The target was a phasin family protein from Alphaproteobacteria: MSKTTENPFASFDLSKMFADMKLPGLDPAALAAAQQKNFEALTAANKRAYEGYQALAKRQGEIFKENMEELAGMLKGATPGAAADLNPAKQAEVVRVAAEKALANLRELSEMLAKTNTEAFDLVNKRLHENMEEMRKHLPTAK

The starting design was a 63-residue minibinder: SEESKKRMMAFFERAMEYNLKIFASMLERNVGGDPEVEPSIREVVAKRRAENRKFIRDLLFSD

Here is the predicted structure of the unmutated complex.
């Protein structure tokens, strides 16, 4: 299947991850293997993030649909002057409830977003920790 | 030597920061600059940066 015309990793130079780590004793074959694992981890992390962003967009659409259906129901049930018949305390209560619902929806979306980003970065960060541990093992004087 | 370990720590911190920034840039490109997504990415990067600094110290200085 044709992927997007721009590969997200096309501008990502994995060889530069180790360019500043020209430490004595590192085997070129070990560096190449580590770069392959790094690429695989970044690909998996990006996929996890993309799937999370898709779920977020779906939830945003559901919330929008629910809000539109609620608004439409209010308009179909409204009589001329129904809002004008409400006392000020009742009108303030309707506004307050709507605001609380909107804030709850925003919190839900924010939590989904934070979880998505955290999970994606966990995959990348775990691989980076593995890289550092492997490099430490190959250092002759890392004590 | 302590100087060698400090130089290694600087290299590891730079490498980890570089990779976190590159991945963050990839995610930001995928979301097109959404004003809610970008701050969340930055927050996660900052948290990982602090955790990674501690990880590197433990790896190089704590044996």
């Amino acid at each position: 299947m044709s992927k997007t015309t721009e590969n997200p990793f096309a501008s990502f130079d994995l060889s530069k991850m180790f360019a500043d780590m020209k430490l004595p004793g590192l085997d070129p074959a070990a560096l190449a293997a580590a770069q392959q694992k790094n690429f695989e981890a970044l690909t998996a992390a990006n996929k996890r993030a993309y799937e999370g962003y898709q779920a977020l967009a779906k939830r945003q659409g559901e919330i929008f649909k629910e809000n539109m259906e609620e608004l439409a129901g209010m308009l179909k049930g409204a009589t001329p002057g129904a809002a004008a018949d409400l006392n000020p305390a009742k009108q303030a209560e309707v506004v307050r409830v709507a605001a609380e619902k909107a804030l709850a929806n925003l919190r839900e979306l924010s939590e989904m977003l934070a979880k998505t980003n955290t999970e994606a970065f966990d995959l990348v960060n775990k691989r980076l920790h593995e890289n550092m541990e492997e490099m430490r093992k190959h250092l002759p004087t890392a004590k | 030597s302590e100087e060698s370990k400090k130089r290694m720590m600087a290299f590891f911190e730079r490498a980890m920061e570089y990779n976190l920034k590159i991945f963050a840039s990839m995610l930001e490109r995928n979301v097109g600059g959404d004003p809610e997504v970008e701050p969340s990415i930055r927050e996660v990067v900052a948290k990982r940066r602090a955790e990674n600094r501690k990880f590197i110290r433990d790896l190089l200085f704590s044996d």

The site was a mostly helical surface, with two binder helices lying along it. Target Leu42, Phe121 and Val124 formed a nonpolar middle, flanked by Tyr53 and Leu113 on one side and Met132 and Met135 on the other. Polar target residues, including Asn46, Asp122 and Glu133, were interspersed. All structures and outcomes here were computed, with each design judged at its predicted interface, and none was measured.

The first variant, Phe23→Trp + Asn52→Gly, was a far poorer predicted binder than the starting design, which remained the incumbent. It could not be placed reliably on the target. Binder Phe23, in the first helix, had nestled among target Leu42, Ala45, Asn46, Ala120, Phe121 and Val124, where tryptophan may have been too bulky. Glycine also removed the second helix's hydrogen bonds to target Asn125 and His129, and tends to destabilize helices.

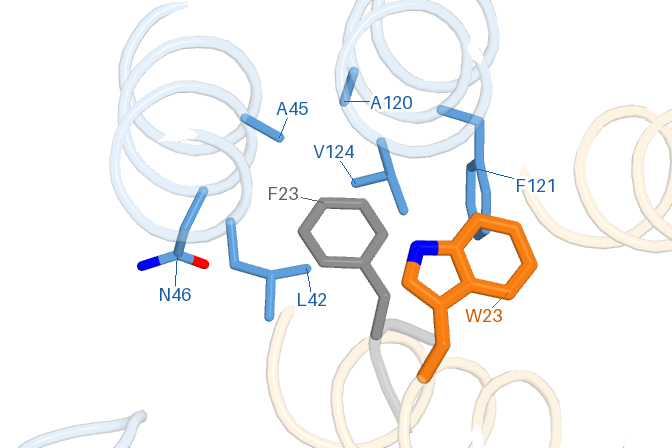
Phe23→Trp, overlaid on the earlier pose near target Leu42, Asn46 and Phe121, with the old side chain gray, the new one orange and target residues blue. Here and below, any dashes link polar atoms that lie close in one sampled model; the text goes by what most predictions agree on, which may be fewer bonds.

Phe12→Val + Asp63→Glu was expected to reduce affinity, and its placement was also uncertain. Binder Phe12 had rested against target Met132 and Met135, which the shorter valine might struggle to reach. Asp63, at the binder's tail, had only grazed the target.

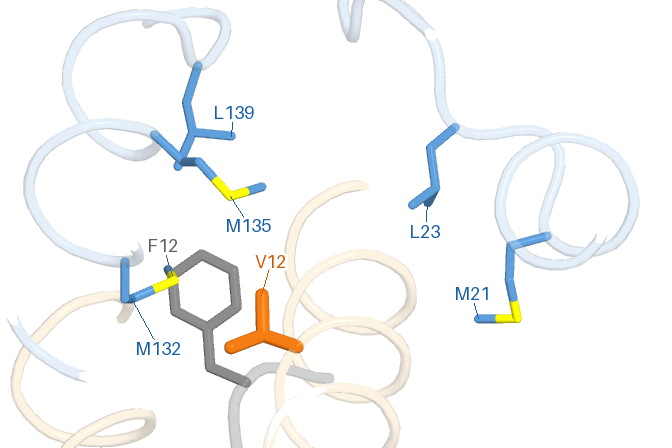
Phe12→Val near target Met132 and Met135.

With Met26→Trp + Val37→Met, predicted affinity fell sharply and no dependable arrangement emerged. Binder Met26 had lain against target Phe9, Phe12 and Asn46, and binder Val37 against target Tyr53 and Leu113. Both replacements were larger, so crowding at either position was plausible.

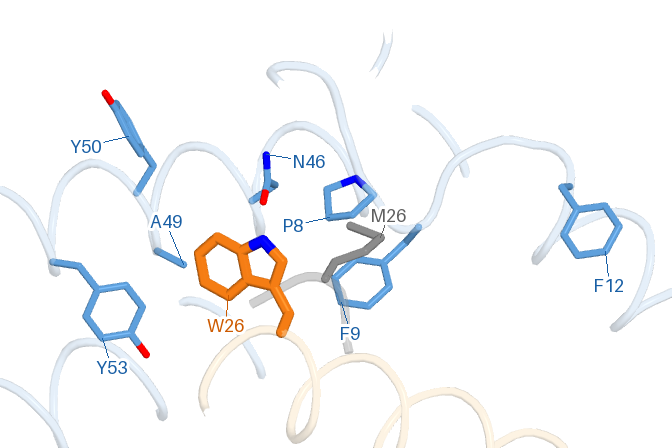
Met26→Trp near target Phe9, Phe12 and Asn46.

Phe11→Tyr + Asn30→Gln made a far better predicted binder and became the incumbent. Binder Phe11 had hardly met the target, whereas tyrosine settled against target Phe18, Met21, Leu23 and Met135. Further along the first helix, Gln30 kept the hydrogen bond to target Asn46, added one to its backbone, and lay against target Tyr50 and Tyr53. Glutamine's extra carbon probably supplied the reach, though either change could have driven the gain.

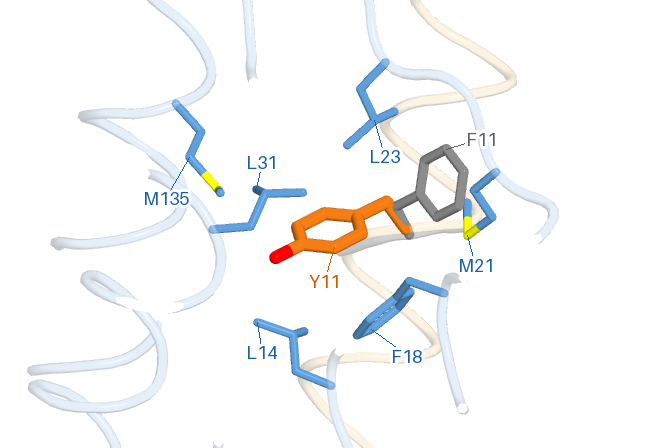
Phe11→Tyr near target Phe18, Met21, Leu23 and Met135, with the old binder overlaid on the new pose.

A large loss of affinity was predicted for Arg48→Ala + Phe55→Asn. In the binder's second helix, Arg48 had formed a salt bridge with target Asp122 and leaned on target Phe121 and Asn125. Binder Phe55 had covered target His129, Met132 and Glu133. Both smaller replacements only brushed the surface, probably leaving this stretch poorly covered.

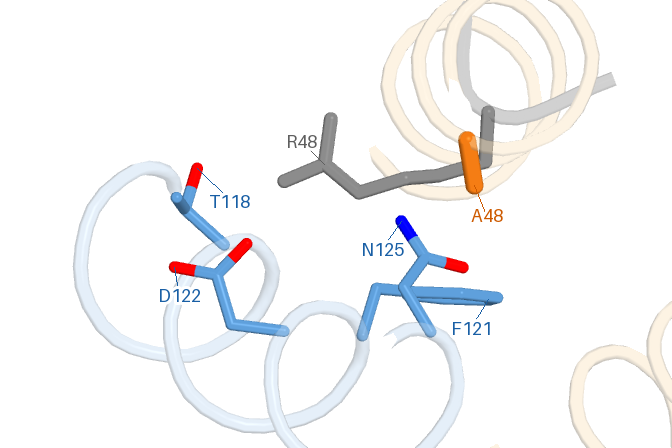
Arg48→Ala near target Phe121, Asp122 and Asn125.

Leu27→Asn + Val44→Leu was a much poorer predicted binder than the incumbent. Both original side chains, one from each binder helix, had pressed on target Phe121. The binder shifted, with Asn27 hydrogen-bonding to target Asn117 and Leu44 meeting target Thr118. The new bond apparently could not make up for the lost nonpolar packing.

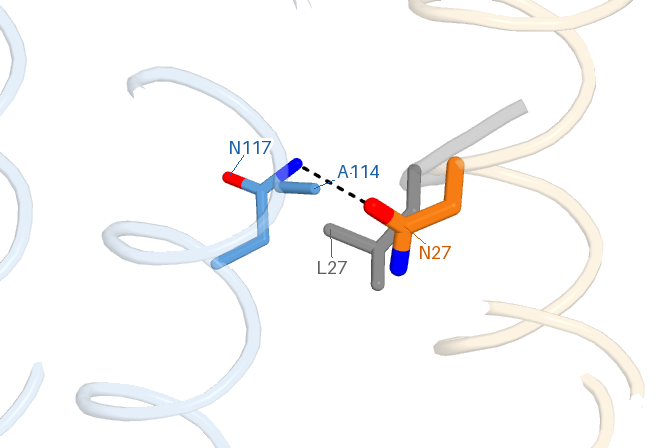
Leu27→Asn near target Ala114 and Asn117, with the old binder overlaid on the new pose.

Phe12→His + Phe55→Ala was expected to reduce affinity greatly. Binder His12 still touched target Met132 but lost Met135, while binder Ala55 merely skimmed target His129. Methionine's flexible, greasy side chain suits an aromatic partner, and this patch probably missed the phenyl rings on both binder helices.

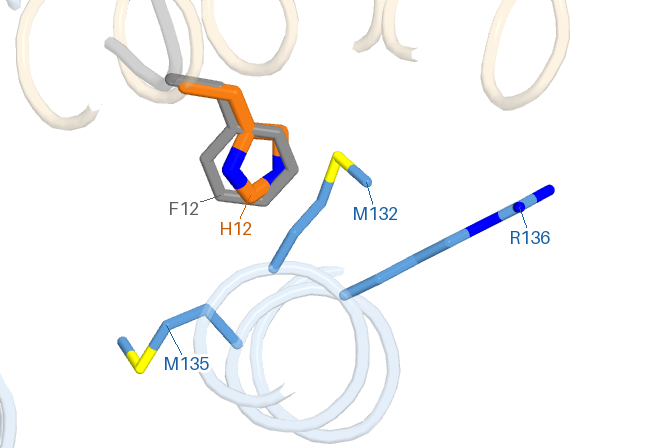
Phe12→His near target Met132 and Met135.

Tyr11→Phe + Val37→Ile gave a poorer predicted binder. Binder Ile37 kept valine's partners, target Tyr53 and Leu113, but binder Phe11 retained only target Met21. Elsewhere, binder Arg14 lost a salt bridge to target Asp20, and binder Gln30 lost its bond to the backbone of target Asn46. The cost could not be assigned to either change.

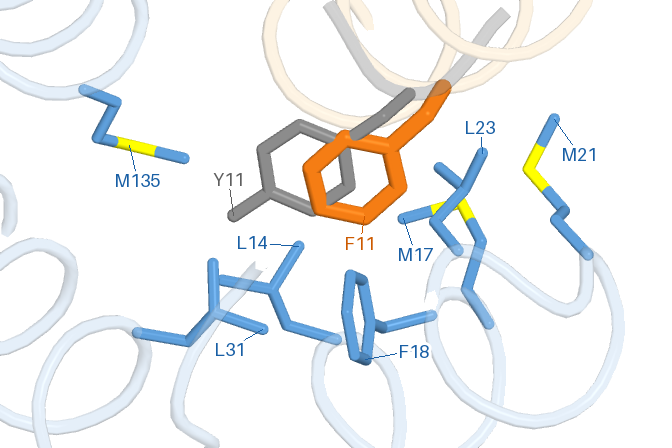
Tyr11→Phe near target Phe18, Met21, Leu23 and Met135.

Predicted affinity was essentially unchanged by Tyr11→Gln + Leu59→Ile, so the incumbent stayed. Binder Ile59 preserved the packing on target Met132, Glu133 and Arg136, and the backbone hydrogen bond to Arg136. Binder Gln11 scarcely reached target Met21, but the binder moved, bringing its Leu20 onto target Leu128 and its Leu60 onto target Met132. These contacts may have compensated for losing the ring.

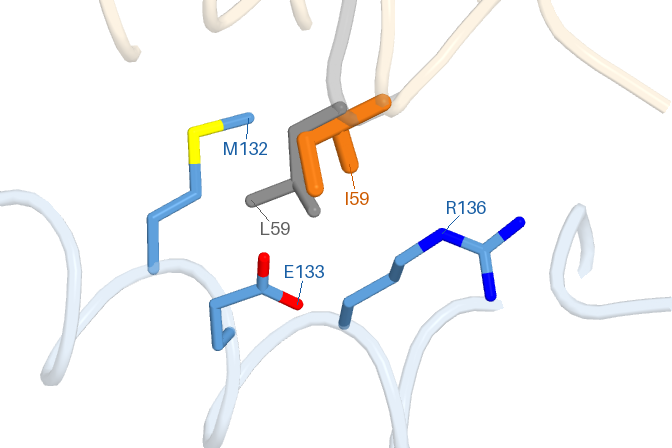
Leu59→Ile near target Met132, Glu133 and Arg136.

Tyr11→Phe + Arg48→Lys was about as good a predicted binder as the incumbent, which was retained. Binder Lys48 kept both the salt bridge to target Asp122 and the packing on Phe121, as suited another long, positive side chain. Binder Phe11 traded tyrosine's partners for target Met17. The Arg14 and Gln30 interactions lost with the earlier Tyr11→Phe variant disappeared again, so those losses alone did not explain its decline.

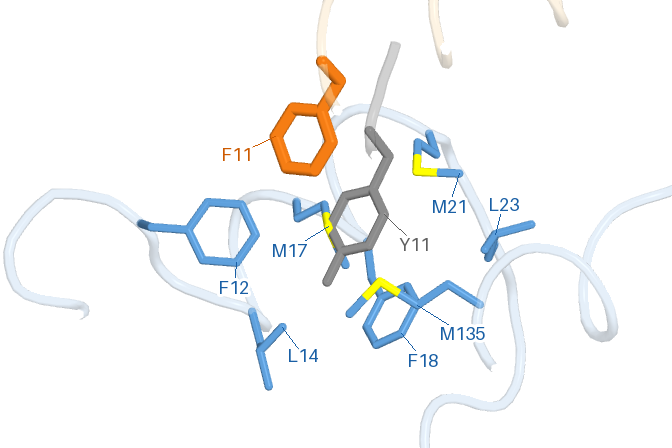
Tyr11→Phe near target Met17, Phe18 and Met21.

Phe12→Leu + Glu51→Gln was expected to reduce affinity. Binder Leu12 still met target Met132 and Met135, and position 51 stayed at the fringe, near target Asn125. Binder Tyr11, however, slipped off target Leu23 and Met135. Leucine may have filled the patch less well than a flat ring, although the contacts gave no clear explanation.

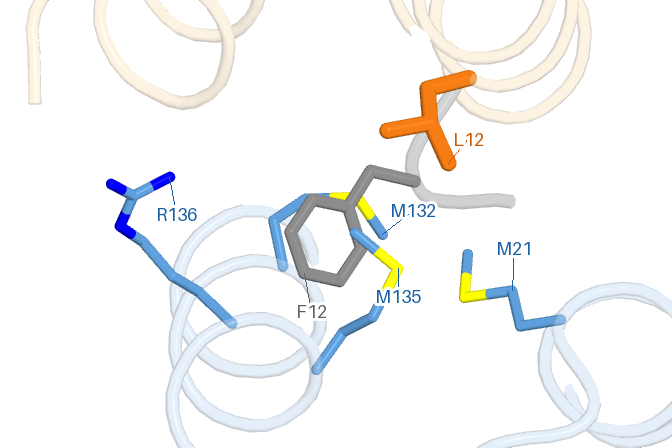
Phe12→Leu near target Met132 and Met135.

Asn19→Gln + Arg48→Met left predicted affinity about level and was not kept. In the first helix, Gln19 gave up a hydrogen bond to target Gln35 but lay against target Pro8, Phe9, Val124 and Leu128. Binder Met48 could form no salt bridge, yet still covered target Phe121, Asp122 and Asn125. Length and packing might therefore substitute for charge there, unless Gln19 masked a loss.

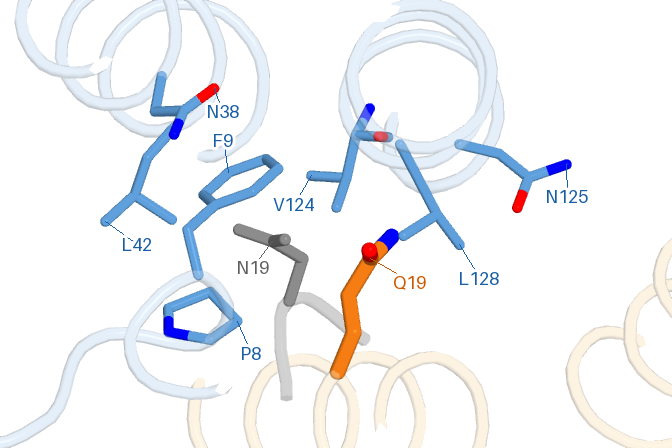
Asn19→Gln near target Pro8, Phe9, Val124 and Leu128.

Phe23→Tyr + Leu60→Val was neither a better nor a poorer predicted binder, and the incumbent stood. The binder repositioned, with Tyr23 still against target Ala120, Phe121 and Val124 and now hydrogen-bonded to target Asn46 and the backbone of Ala45. Those bonds may have offset the cost of burying a hydroxyl. Near the binder's end, Val60 made a backbone hydrogen bond to target Arg136.

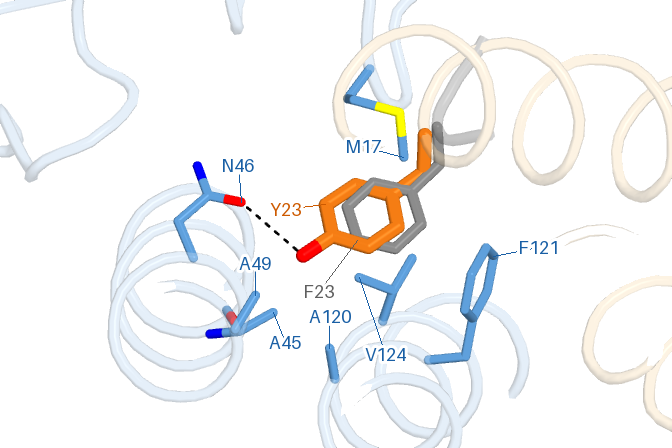
Phe23→Tyr near target Ala45, Asn46 and Phe121, with the old binder overlaid on the earlier-to-new shifted pose of the variant.

For Arg48→Glu + Leu60→Val, the expected reduction in affinity was large. Binder Glu48 hydrogen-bonded to target Asn125 but placed a negative charge beside target Asp122, while Val60 hardly touched the target. Because Val60 had just appeared in a neutral variant, repulsion was the likelier cause.

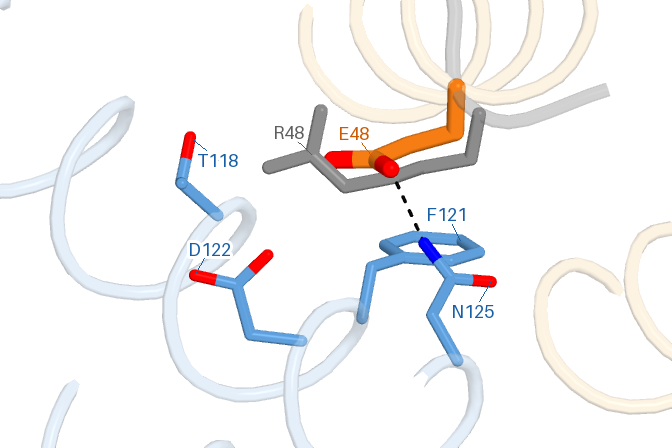
Arg48→Glu near target Phe121, Asp122 and Asn125.

Met8→Ile + Leu27→Asp was a far poorer predicted binder, with no trustworthy placement. Binder Met8 had reached target Leu139, which branched isoleucine might do less easily. Aspartate put a charge where binder Leu27 had covered target Phe121, echoing the earlier setback with polar asparagine there, though neither was tested alone.

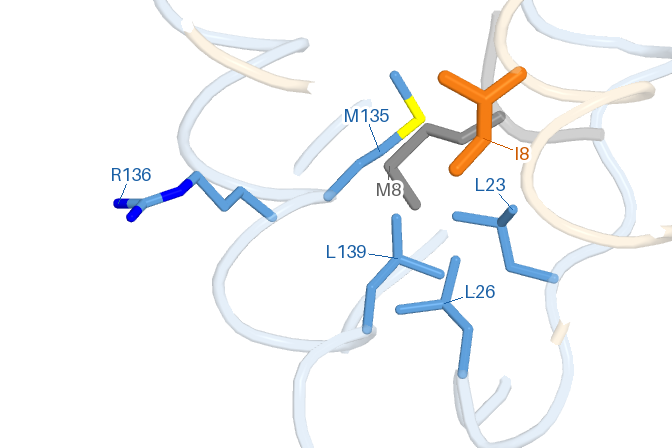
Met8→Ile near target Leu23, Met135 and Leu139.

Val45→Ala + Phe55→Tyr was expected to enhance affinity and became the incumbent. Binder Ala45 still touched target Phe121 despite its smaller size. Binder Tyr55 kept a ring against target His129 and Met132 and added a hydrogen bond to Glu133, a natural partner for its hydroxyl. Binder Leu20 and Leu60 also gained packing on target Leu128 and Arg136, respectively. The new bond plausibly helped, as might alanine's preference for helices.

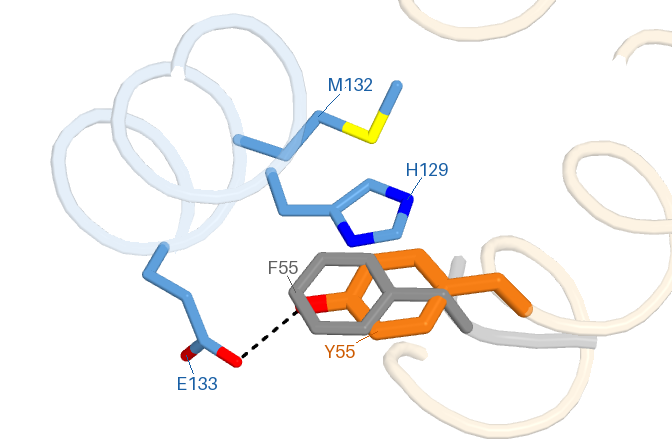
Phe55→Tyr near target His129, Met132 and Glu133.

That variant was the best overall, a far better predicted binder than the start, with a confidently modelled interface. It carried Phe11→Tyr + Asn30→Gln + Val45→Ala + Phe55→Tyr: SEESKKRMMAYFERAMEYNLKIFASMLERQVGGDPEVEPSIREVAAKRRAENRKYIRDLLFSD

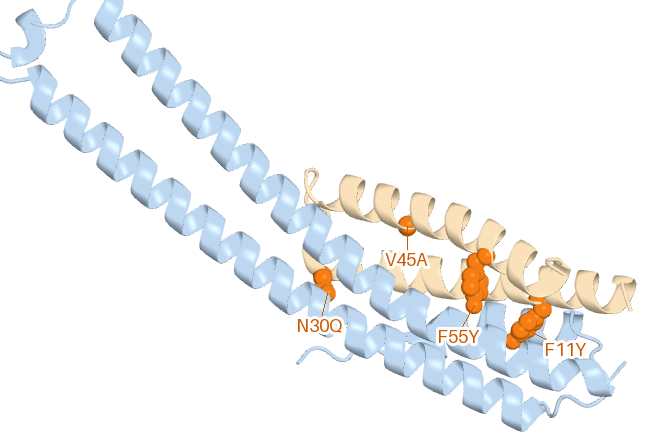
The final complex, with the target pale blue, the binder pale orange and the side chains that differ from the start as orange spheres.

Although changes always came in pairs, the predictions favored a consistent pattern. Target Phe121 was best surrounded by nonpolar binder side chains at positions 20, 27, 41, 44 and 45, with phenylalanine or tyrosine at 23. The region around target Met132 favored phenylalanine at binder position 12 and an aromatic at 55, where tyrosine could also bond to target Glu133. Glutamine at binder position 30 suited target Asn46 and the nearby tyrosines, while tyrosine at 11 appeared in the best design but seemed replaceable. Binder position 48 favored a long side chain, positive or neutral, beside target Asp122. The predictions argued against a negative charge at 48, polar residues at 27, smaller side chains at 12 or 55, and tryptophan at 23 or 26.